# Reading the interface of a minibinder for a DUF2794 protein

A tyrosine on one strand of the target, a DUF2794 domain-containing protein, offers a binder both a ring to lean on and a chance to form hydrogen bonds. Nearby runs a target helix that mixes nonpolar and polar side chains.

Target sequence: MQEVRGSIPLGSTMVIMKKASFQKIELNKILQLYGFMVSKGIWKDYSISFLKEIAVFSVYTRSSDWALFSIKKSPKHLKTGMLYSVVGMDGRIIKCSNDLNAALRAIKHKQLKIHLI

Starting binder, a helical design of 93 residues: MPPFTKKDRKEIKKLAKLMTRIPLKVYKDAGVKADKEEMIEASKAGVKSYGINKLLEAGVSDKDEEAFQALVDAYGDNASDIVEEAYEEVMAE

In silico complex, binder last:
């Protein structure tokens, strides 16, 4: 660990626009479902992206171009109750909510319907 | 709660290792620092979720929510040593 002595204000006083991201608590919840589905052999891989206005976690049944589900976090949509949105393989929105657990339950419910049918 | 079979212990250990390896990789990719206690708790919660499915598949009723939750908690408690062992093994790799 290095310590910088004296005042070096350049860069340290600038406001840096940060990309949207998932908090550790959010990642923990997502990974609990993901790990369970991987253990059952249902999901095979993931991707994670941090973009200017959204963060995306996607899951795949194969190493393919198509995500089975994607969870998008859009902080700009907090006021409208759409902080989290779940998108299916056809690109349609399955669920929007400010509650990540609700979004994850929607994924779990949709996944179970696919397996039962 | 029925005792764990040899098969159950092996499956739980495999799951607990996945529940350790996957978050370590994702946290590294996301630039998030892992915490041992949080990771062990998350892995135990994942094992409890697996336990819920096993109980339901075995025909255990979930109509009495308190009794069902007690079985789930017992499942997690019985798996605690396996979860901690799996964590230490993954971290030693």
């Amino acid at each position: 660990m290095q310590e910088v002595r004296g005042s070096i204000p350049l860069g340290s006083t600038m406001v840096i626009m940060k990309k949207a991201s998932f908090q550790k608590i959010e990642l923990n919840k997502i990974l609990q479902l993901y790990g369970f589905m991987v253990s059952k052999g249902i999901w095979k891989d993931y991707s994670i992206s941090f973009l200017k206005e959204i963060a995306v976690f996607s899951v795949y049944t194969r190493s393919s171009d198509w995500a089975l589900f994607s969870i998008k976090k859009s902080p700009k949509h907090l006021k409208t109750g759409m902080l989290y949105s779940v998108v299916g393989m056809d690109g349609r929105i399955i669920k929007c909510s400010n509650d990540l657990n609700a979004a994850l339950r929607a994924i779990k419910h949709k996944q179970l319907k696919i397996h039962l049918i | 709660m029925p005792p764990f079979t040899k098969k159950d212990r092996k499956e739980i250990k495999k799951l607990a290792k996945l529940m350790t390896r996957i978050p370590l990789k994702v946290y590294k990719d996301a630039g998030v620092k892992a915490d041992k206690e949080e990771m062990i708790e998350a892995s135990k919660a994942g094992v409890k979720s697996y336990g819920i499915n096993k109980l339901l598949e075995a025909g255990v009723s979930d109509k009495d929510e308190e009794a069902f939750q007690a079985l789930v908690d017992a499942y997690g408690d019985n798996a605690s040593d396996i979860v901690e062992e799996a964590y230490e093994e993954v971290m030693a790799e």

All structures and changes in binding described here are computed, not measured. Each step swaps one or two binder residues in the parent, the best design so far.

## 1. Tyrosine 27 to arginine

Does swapping tyrosine 27 to arginine affect binding?

Prediction: It seems to, and binding weakens. In the binder's first helix, Tyr27 rests against target Leu27 and Leu31 and hydrogen-bonds to Asn28. The variant cannot be placed reliably, but a charged side chain plausibly suits those leucines less than a ring does.

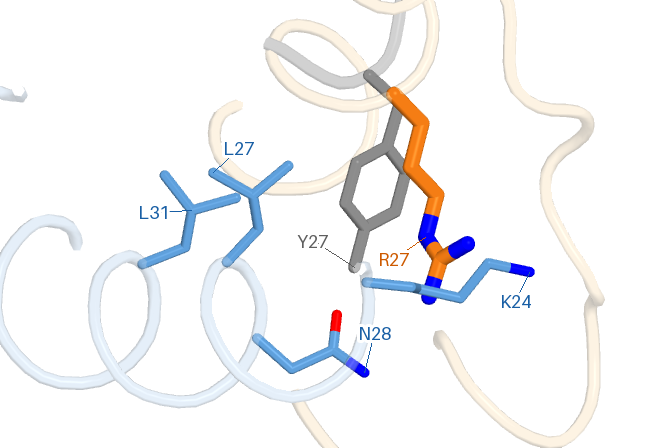
Tyrosine 27 (old side chain, gray) to arginine (new, orange), overlaid on the parent's pose, with target Lys24, Leu27, Asn28 and Leu31 in blue. Here and below, any dashes link polar atoms that lie close in one sampled model; a bond that most other predictions lack is treated as absent in the text.

## 2. Alanine 30 to tryptophan

Should you expect alanine 30 to tryptophan to boost binding?

Prediction: No, expect a decline. Ala30, also in the first helix, touches target Phe50. No dependable pose emerges with tryptophan, which may be too large for this spot.

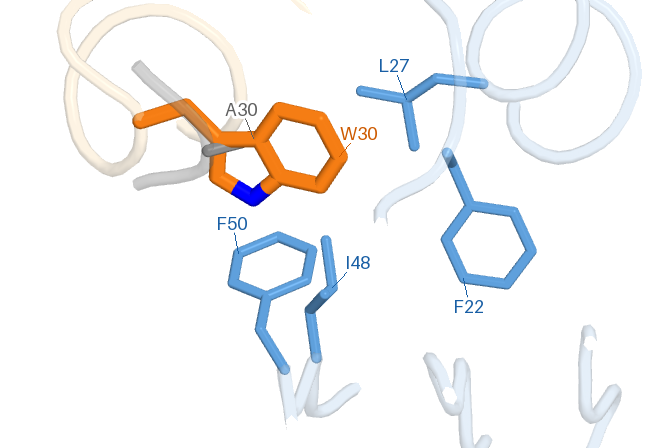
Alanine 30 to tryptophan, with target Phe22, Leu27, Ile48 and Phe50.

## 3. Glutamate 38 to glutamine

Would skipping glutamate 38 to glutamine mean missing a better binder?

Prediction: No, binding declines. Glu38, in the binder's second helix, forms a salt bridge with target Lys24. Glutamine lacks the charge, but the variant's placement is uncertain, so the contacts cannot establish the cause.

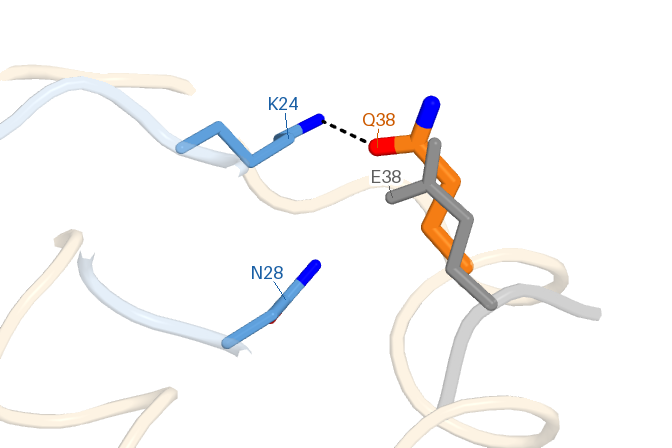
Glutamate 38 to glutamine, with target Lys24 and Asn28.

## 4. Leucine 18 to phenylalanine, alanine 30 to lysine

How should leucine 18 to phenylalanine plus alanine 30 to lysine compare with the parent?

Prediction: Binding is likely impaired. In the parent's first helix, Leu18 meets target Val38 and Ser39, and Ala30 meets Phe50. Both swaps add bulk, the resulting pose is unclear, and neither can be blamed alone.

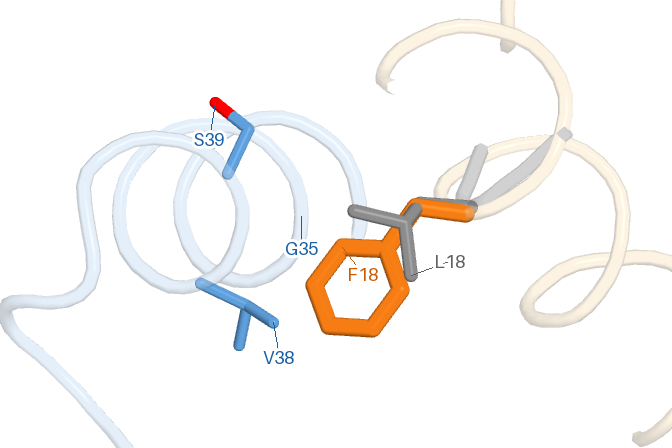
Leucine 18 to phenylalanine, overlaid on the parent's pose, with target Gly35, Val38 and Ser39.

## 5. Leucine 18 to phenylalanine, alanine 30 to glutamate

Does binding change when leucine 18 to phenylalanine comes with alanine 30 to glutamate?

Prediction: It appears to weaken. Again there is no trustworthy pose. Opposite charges at position 30 both accompany a decline, which could reflect limited room there, the shared Phe18, or both.

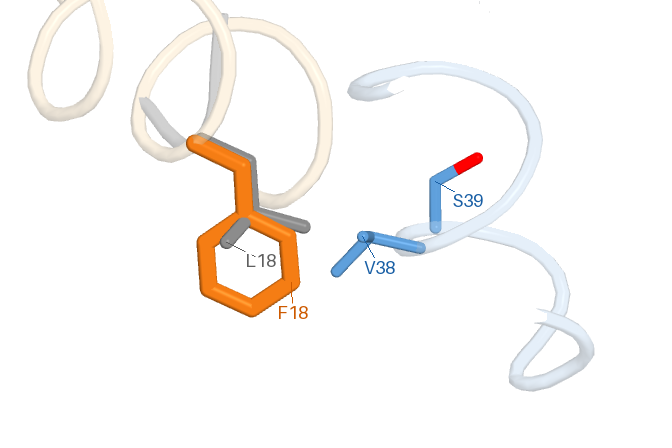
Leucine 18 to phenylalanine, overlaid on the parent's pose, with target Val38 and Ser39.

## 6. Leucine 15 to phenylalanine

Is leucine 15 to phenylalanine likely to strengthen binding?

Prediction: Yes, a large boost is likely. From the first helix, Leu15 only grazes target Gly35 and Ser39, whereas Phe15 settles against both and against Phe36. Glycine has no side chain, so the ring probably covers a hollow in the target helix. Elsewhere, binder Asn53 gains a hydrogen bond to target Lys108, while binder Met19 loses its packing. This variant becomes the parent.

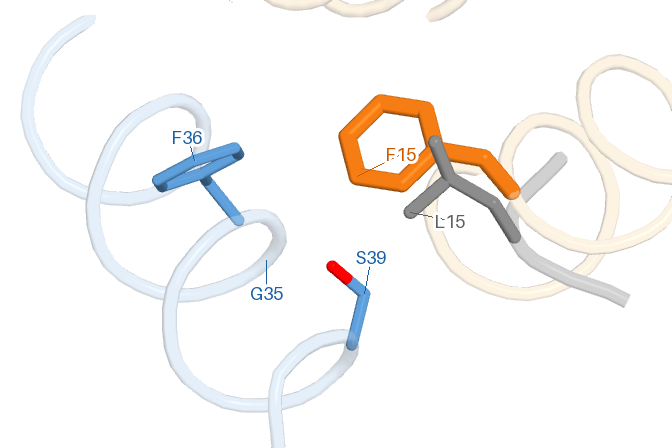
Leucine 15 to phenylalanine, with target Gly35, Phe36 and Ser39.

## 7. Aspartate 29 to valine

Would you lose a better binder by dropping aspartate 29 to valine?

Prediction: No, drop it, as binding falls. Asp29, in the first helix, hydrogen-bonds to target Tyr46. Valine instead contacts target Val4 and Phe50, the pose shifts, and binder Phe15 leaves target Gly35 and Phe36. The hydrogen bond may help keep the helix aligned.

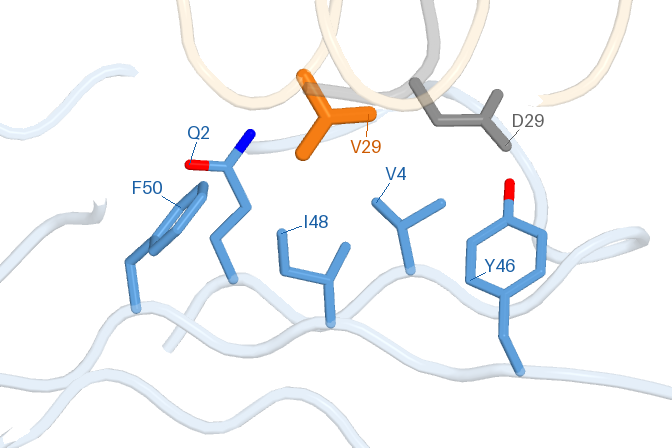
Aspartate 29 to valine, with target Gln2, Val4, Tyr46, Ile48 and Phe50.

## 8. Proline 23 to alanine, serine 49 to glycine

What should follow from proline 23 to alanine together with serine 49 to glycine?

Prediction: Binding is likely improved. Pro23 sits against target Leu31, which Ala23 hardly reaches. In the second helix, Ser49 brushes target Gln32, while Gly49 also skims Gly35, Phe36 and Ser39. Binder Lys25 gains a backbone hydrogen bond to target Tyr46, and Phe15 trades target Phe36 for Val38. Alanine may regularize the first helix and glycine may allow a closer approach, but their effects cannot be separated. Both swaps join the parent.

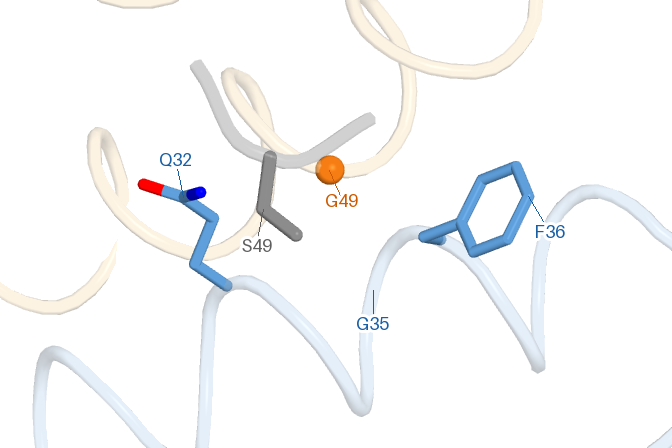
Serine 49 to glycine, the old binder overlaid on the new pose, with target Gln32, Gly35 and Phe36.

## 9. Alanine 45 to threonine, isoleucine 52 to threonine

Do alanine 45 to threonine and isoleucine 52 to threonine alter binding?

Prediction: They don't appear to. Along the second helix, Thr45 keeps target Asn28 and adds Gln32, while Thr52 gives up Gln32 and keeps Phe36. The changes may offset each other, and the parent stays.

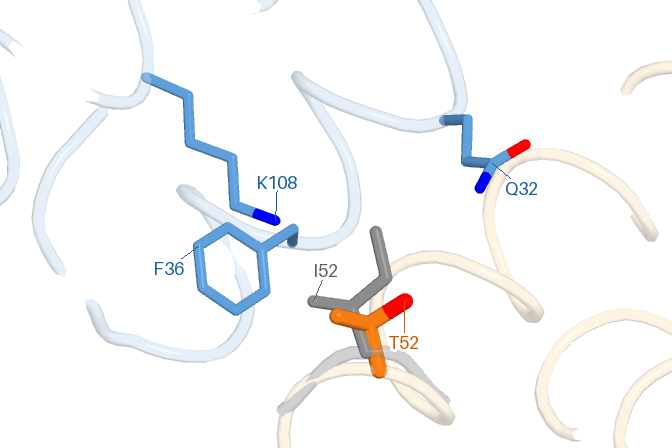
Isoleucine 52 to threonine, with target Gln32, Phe36 and Lys108.

## 10. Glutamate 65 to histidine

Should glutamate 65 to histidine boost binding?

Prediction: No, expect little change. Glu65, in the third helix, forms a salt bridge with target Arg105. Histidine preserves the packing and offers a hydrogen bond instead, apparently an even trade.

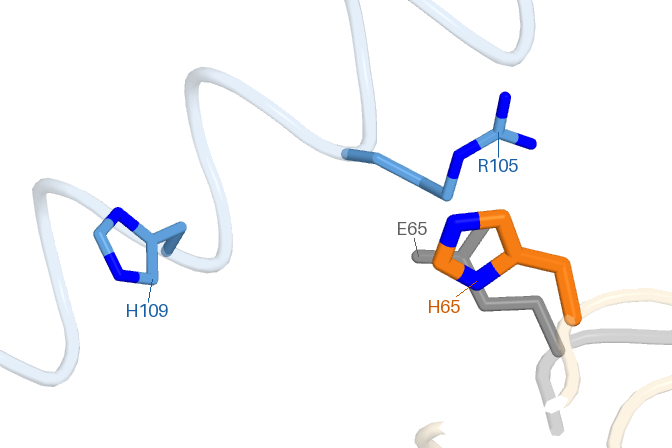
Glutamate 65 to histidine, with target Arg105 and His109.

## 11. Glycine 49 to leucine

Would leaving out glycine 49 to leucine cost you a better binder?

Prediction: No, binding declines sharply. Gly49 lies close to the target helix. Leucine reaches target Leu33, Phe36 and Leu116, but binder Lys25 and Val26 lose their backbone hydrogen bonds to target Tyr46. The added bulk probably levers the binder out of position.

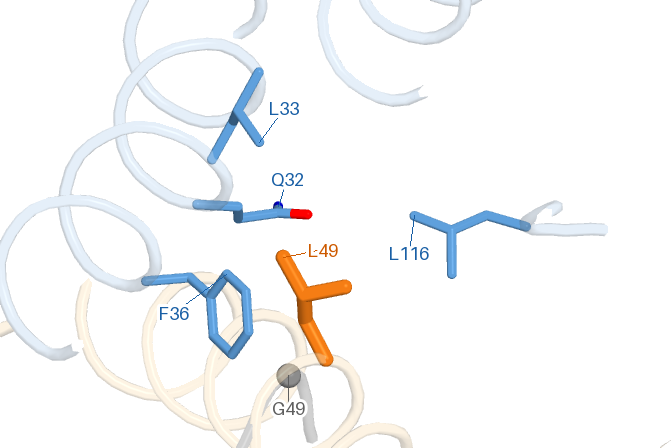
Glycine 49 to leucine, the old binder overlaid on the new pose, with target Gln32, Leu33, Phe36 and Leu116.

## 12. Lysine 48 to leucine, aspartate 62 to asparagine

Where should lysine 48 to leucine with aspartate 62 to asparagine stand against the parent?

Prediction: Binding is likely comparable. In the second helix, leucine leans on target Gln32 as lysine does. Loop residue 62 loses its salt bridge to target Lys108, and binder Glu65 its bridge to Arg105. New packing by binder Tyr50 and Asn53 around target Ser39 may compensate.

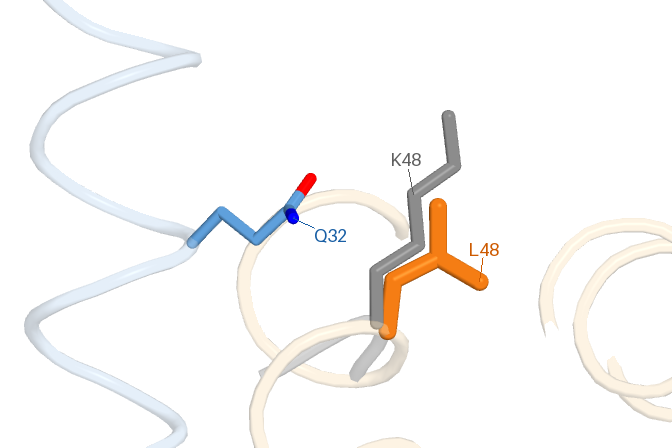
Lysine 48 to leucine, with target Gln32.

## 13. Lysine 48 to isoleucine, leucine 56 to valine

Does lysine 48 to isoleucine plus leucine 56 to valine affect binding?

Prediction: Apparently not. Ile48 still meets target Gln32, while the shorter Val56, further along the second helix, loses target Phe36. Binder Tyr50 and Asn53 again pick up target Ser39, perhaps balancing the loss.

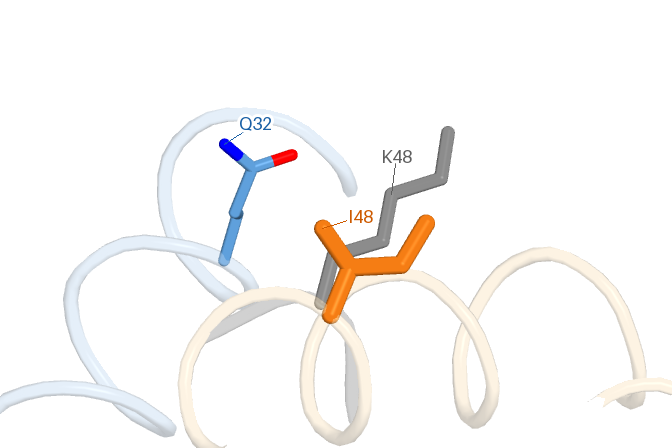
Lysine 48 to isoleucine, with target Gln32.

## 14. Glycine 49 to glutamine, glutamate 65 to alanine

Can you expect a gain from glycine 49 to glutamine with glutamate 65 to alanine?

Prediction: No, expect a steep decline. Gln49 makes only glancing contact with target Gln32 and Lys108, Ala65 lets go of target Arg105, and the first helix's contacts rearrange. Step 11 suggests crowding at position 49, though either swap could contribute.

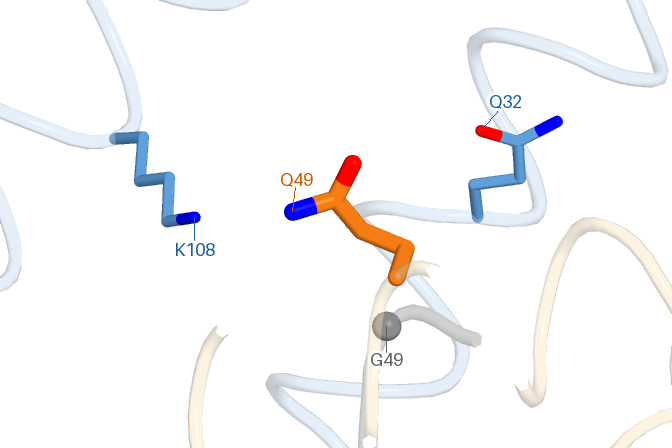
Glycine 49 to glutamine, the old binder overlaid on the new pose, with target Gln32 and Lys108.

## 15. Lysine 33 to serine, glutamate 38 to aspartate

Would you miss an improvement by omitting lysine 33 to serine with glutamate 38 to aspartate?

Prediction: No, it binds about the same. Loop residue 33 loses its backbone hydrogen bond to target Lys24, while Asp38 retains the salt bridge to that lysine. The loop's bond seems dispensable.

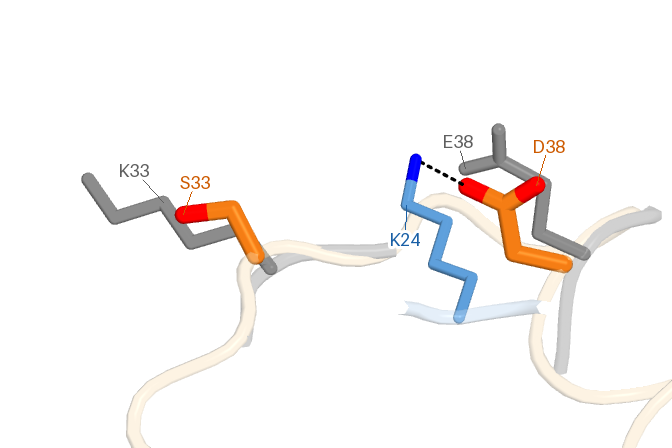
Glutamate 38 to aspartate and lysine 33 to serine, with target Lys24.

## 16. Isoleucine 52 to leucine

How should isoleucine 52 to leucine fare against the parent?

Prediction: Binding is likely similar. Leucine loses target Gln32 but stays against Phe36, a natural partner for either nonpolar side chain.

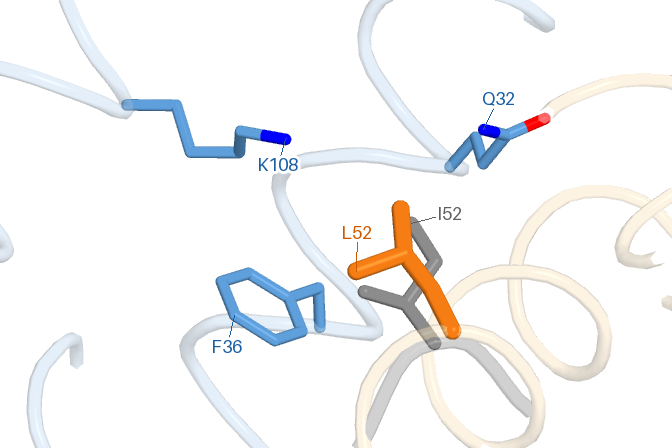
Isoleucine 52 to leucine, with target Gln32, Phe36 and Lys108.

## 17. Glutamate 38 to isoleucine

Does glutamate 38 to isoleucine make a difference to binding?

Prediction: It doesn't seem to. Isoleucine still lies against target Lys24, although the salt bridge and binder Lys33's backbone hydrogen bond disappear. Charge at 38 thus looks optional in this parent. The decline in step 3 involves a different parent and remains unexplained.

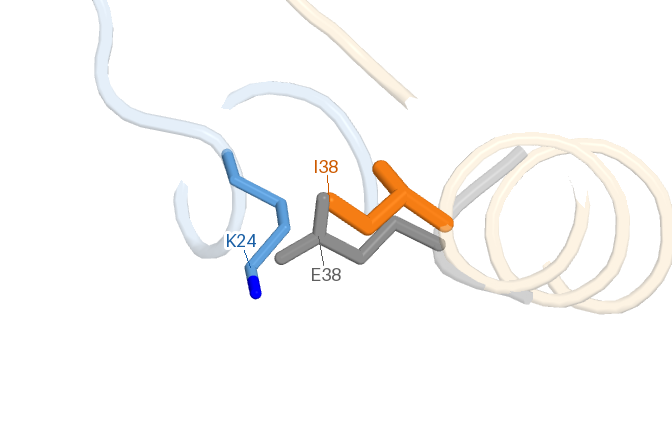
Glutamate 38 to isoleucine, with target Lys24.

## What the predictions favor

The best design comes from step 8. It carries Phe15, Ala23 and Gly49 and is predicted to bind far better than the start.

Final sequence: MPPFTKKDRKEIKKFAKLMTRIALKVYKDAGVKADKEEMIEASKAGVKGYGINKLLEAGVSDKDEEAFQALVDAYGDNASDIVEEAYEEVMAE

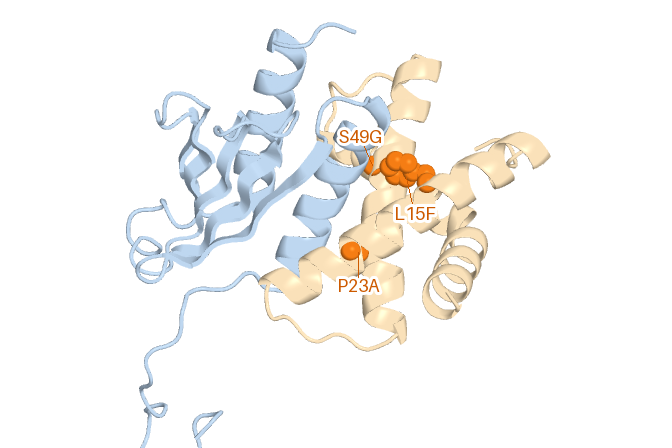
The final complex, target pale blue and binder pale orange, with side chains that differ from the start as orange spheres.

On the binder's first helix, the predictions favor phenylalanine at 15 over target Gly35, tyrosine at 27 beside target Leu27 and Asn28, and a small alanine at 30. Target Tyr46 is best met by Asp29 and the backbone at binder positions 25 and 26. Alanine at 23 and glycine at 49 are favored as a pair.

Binder positions 48, 52 and 65 are more forgiving, as is 38 in the final design, and individual salt bridges appear replaceable. The swaps to avoid are arginine at 27, bulk at 30, valine at 29 and, above all, a large side chain at 49, where this target seems to want room for a close approach.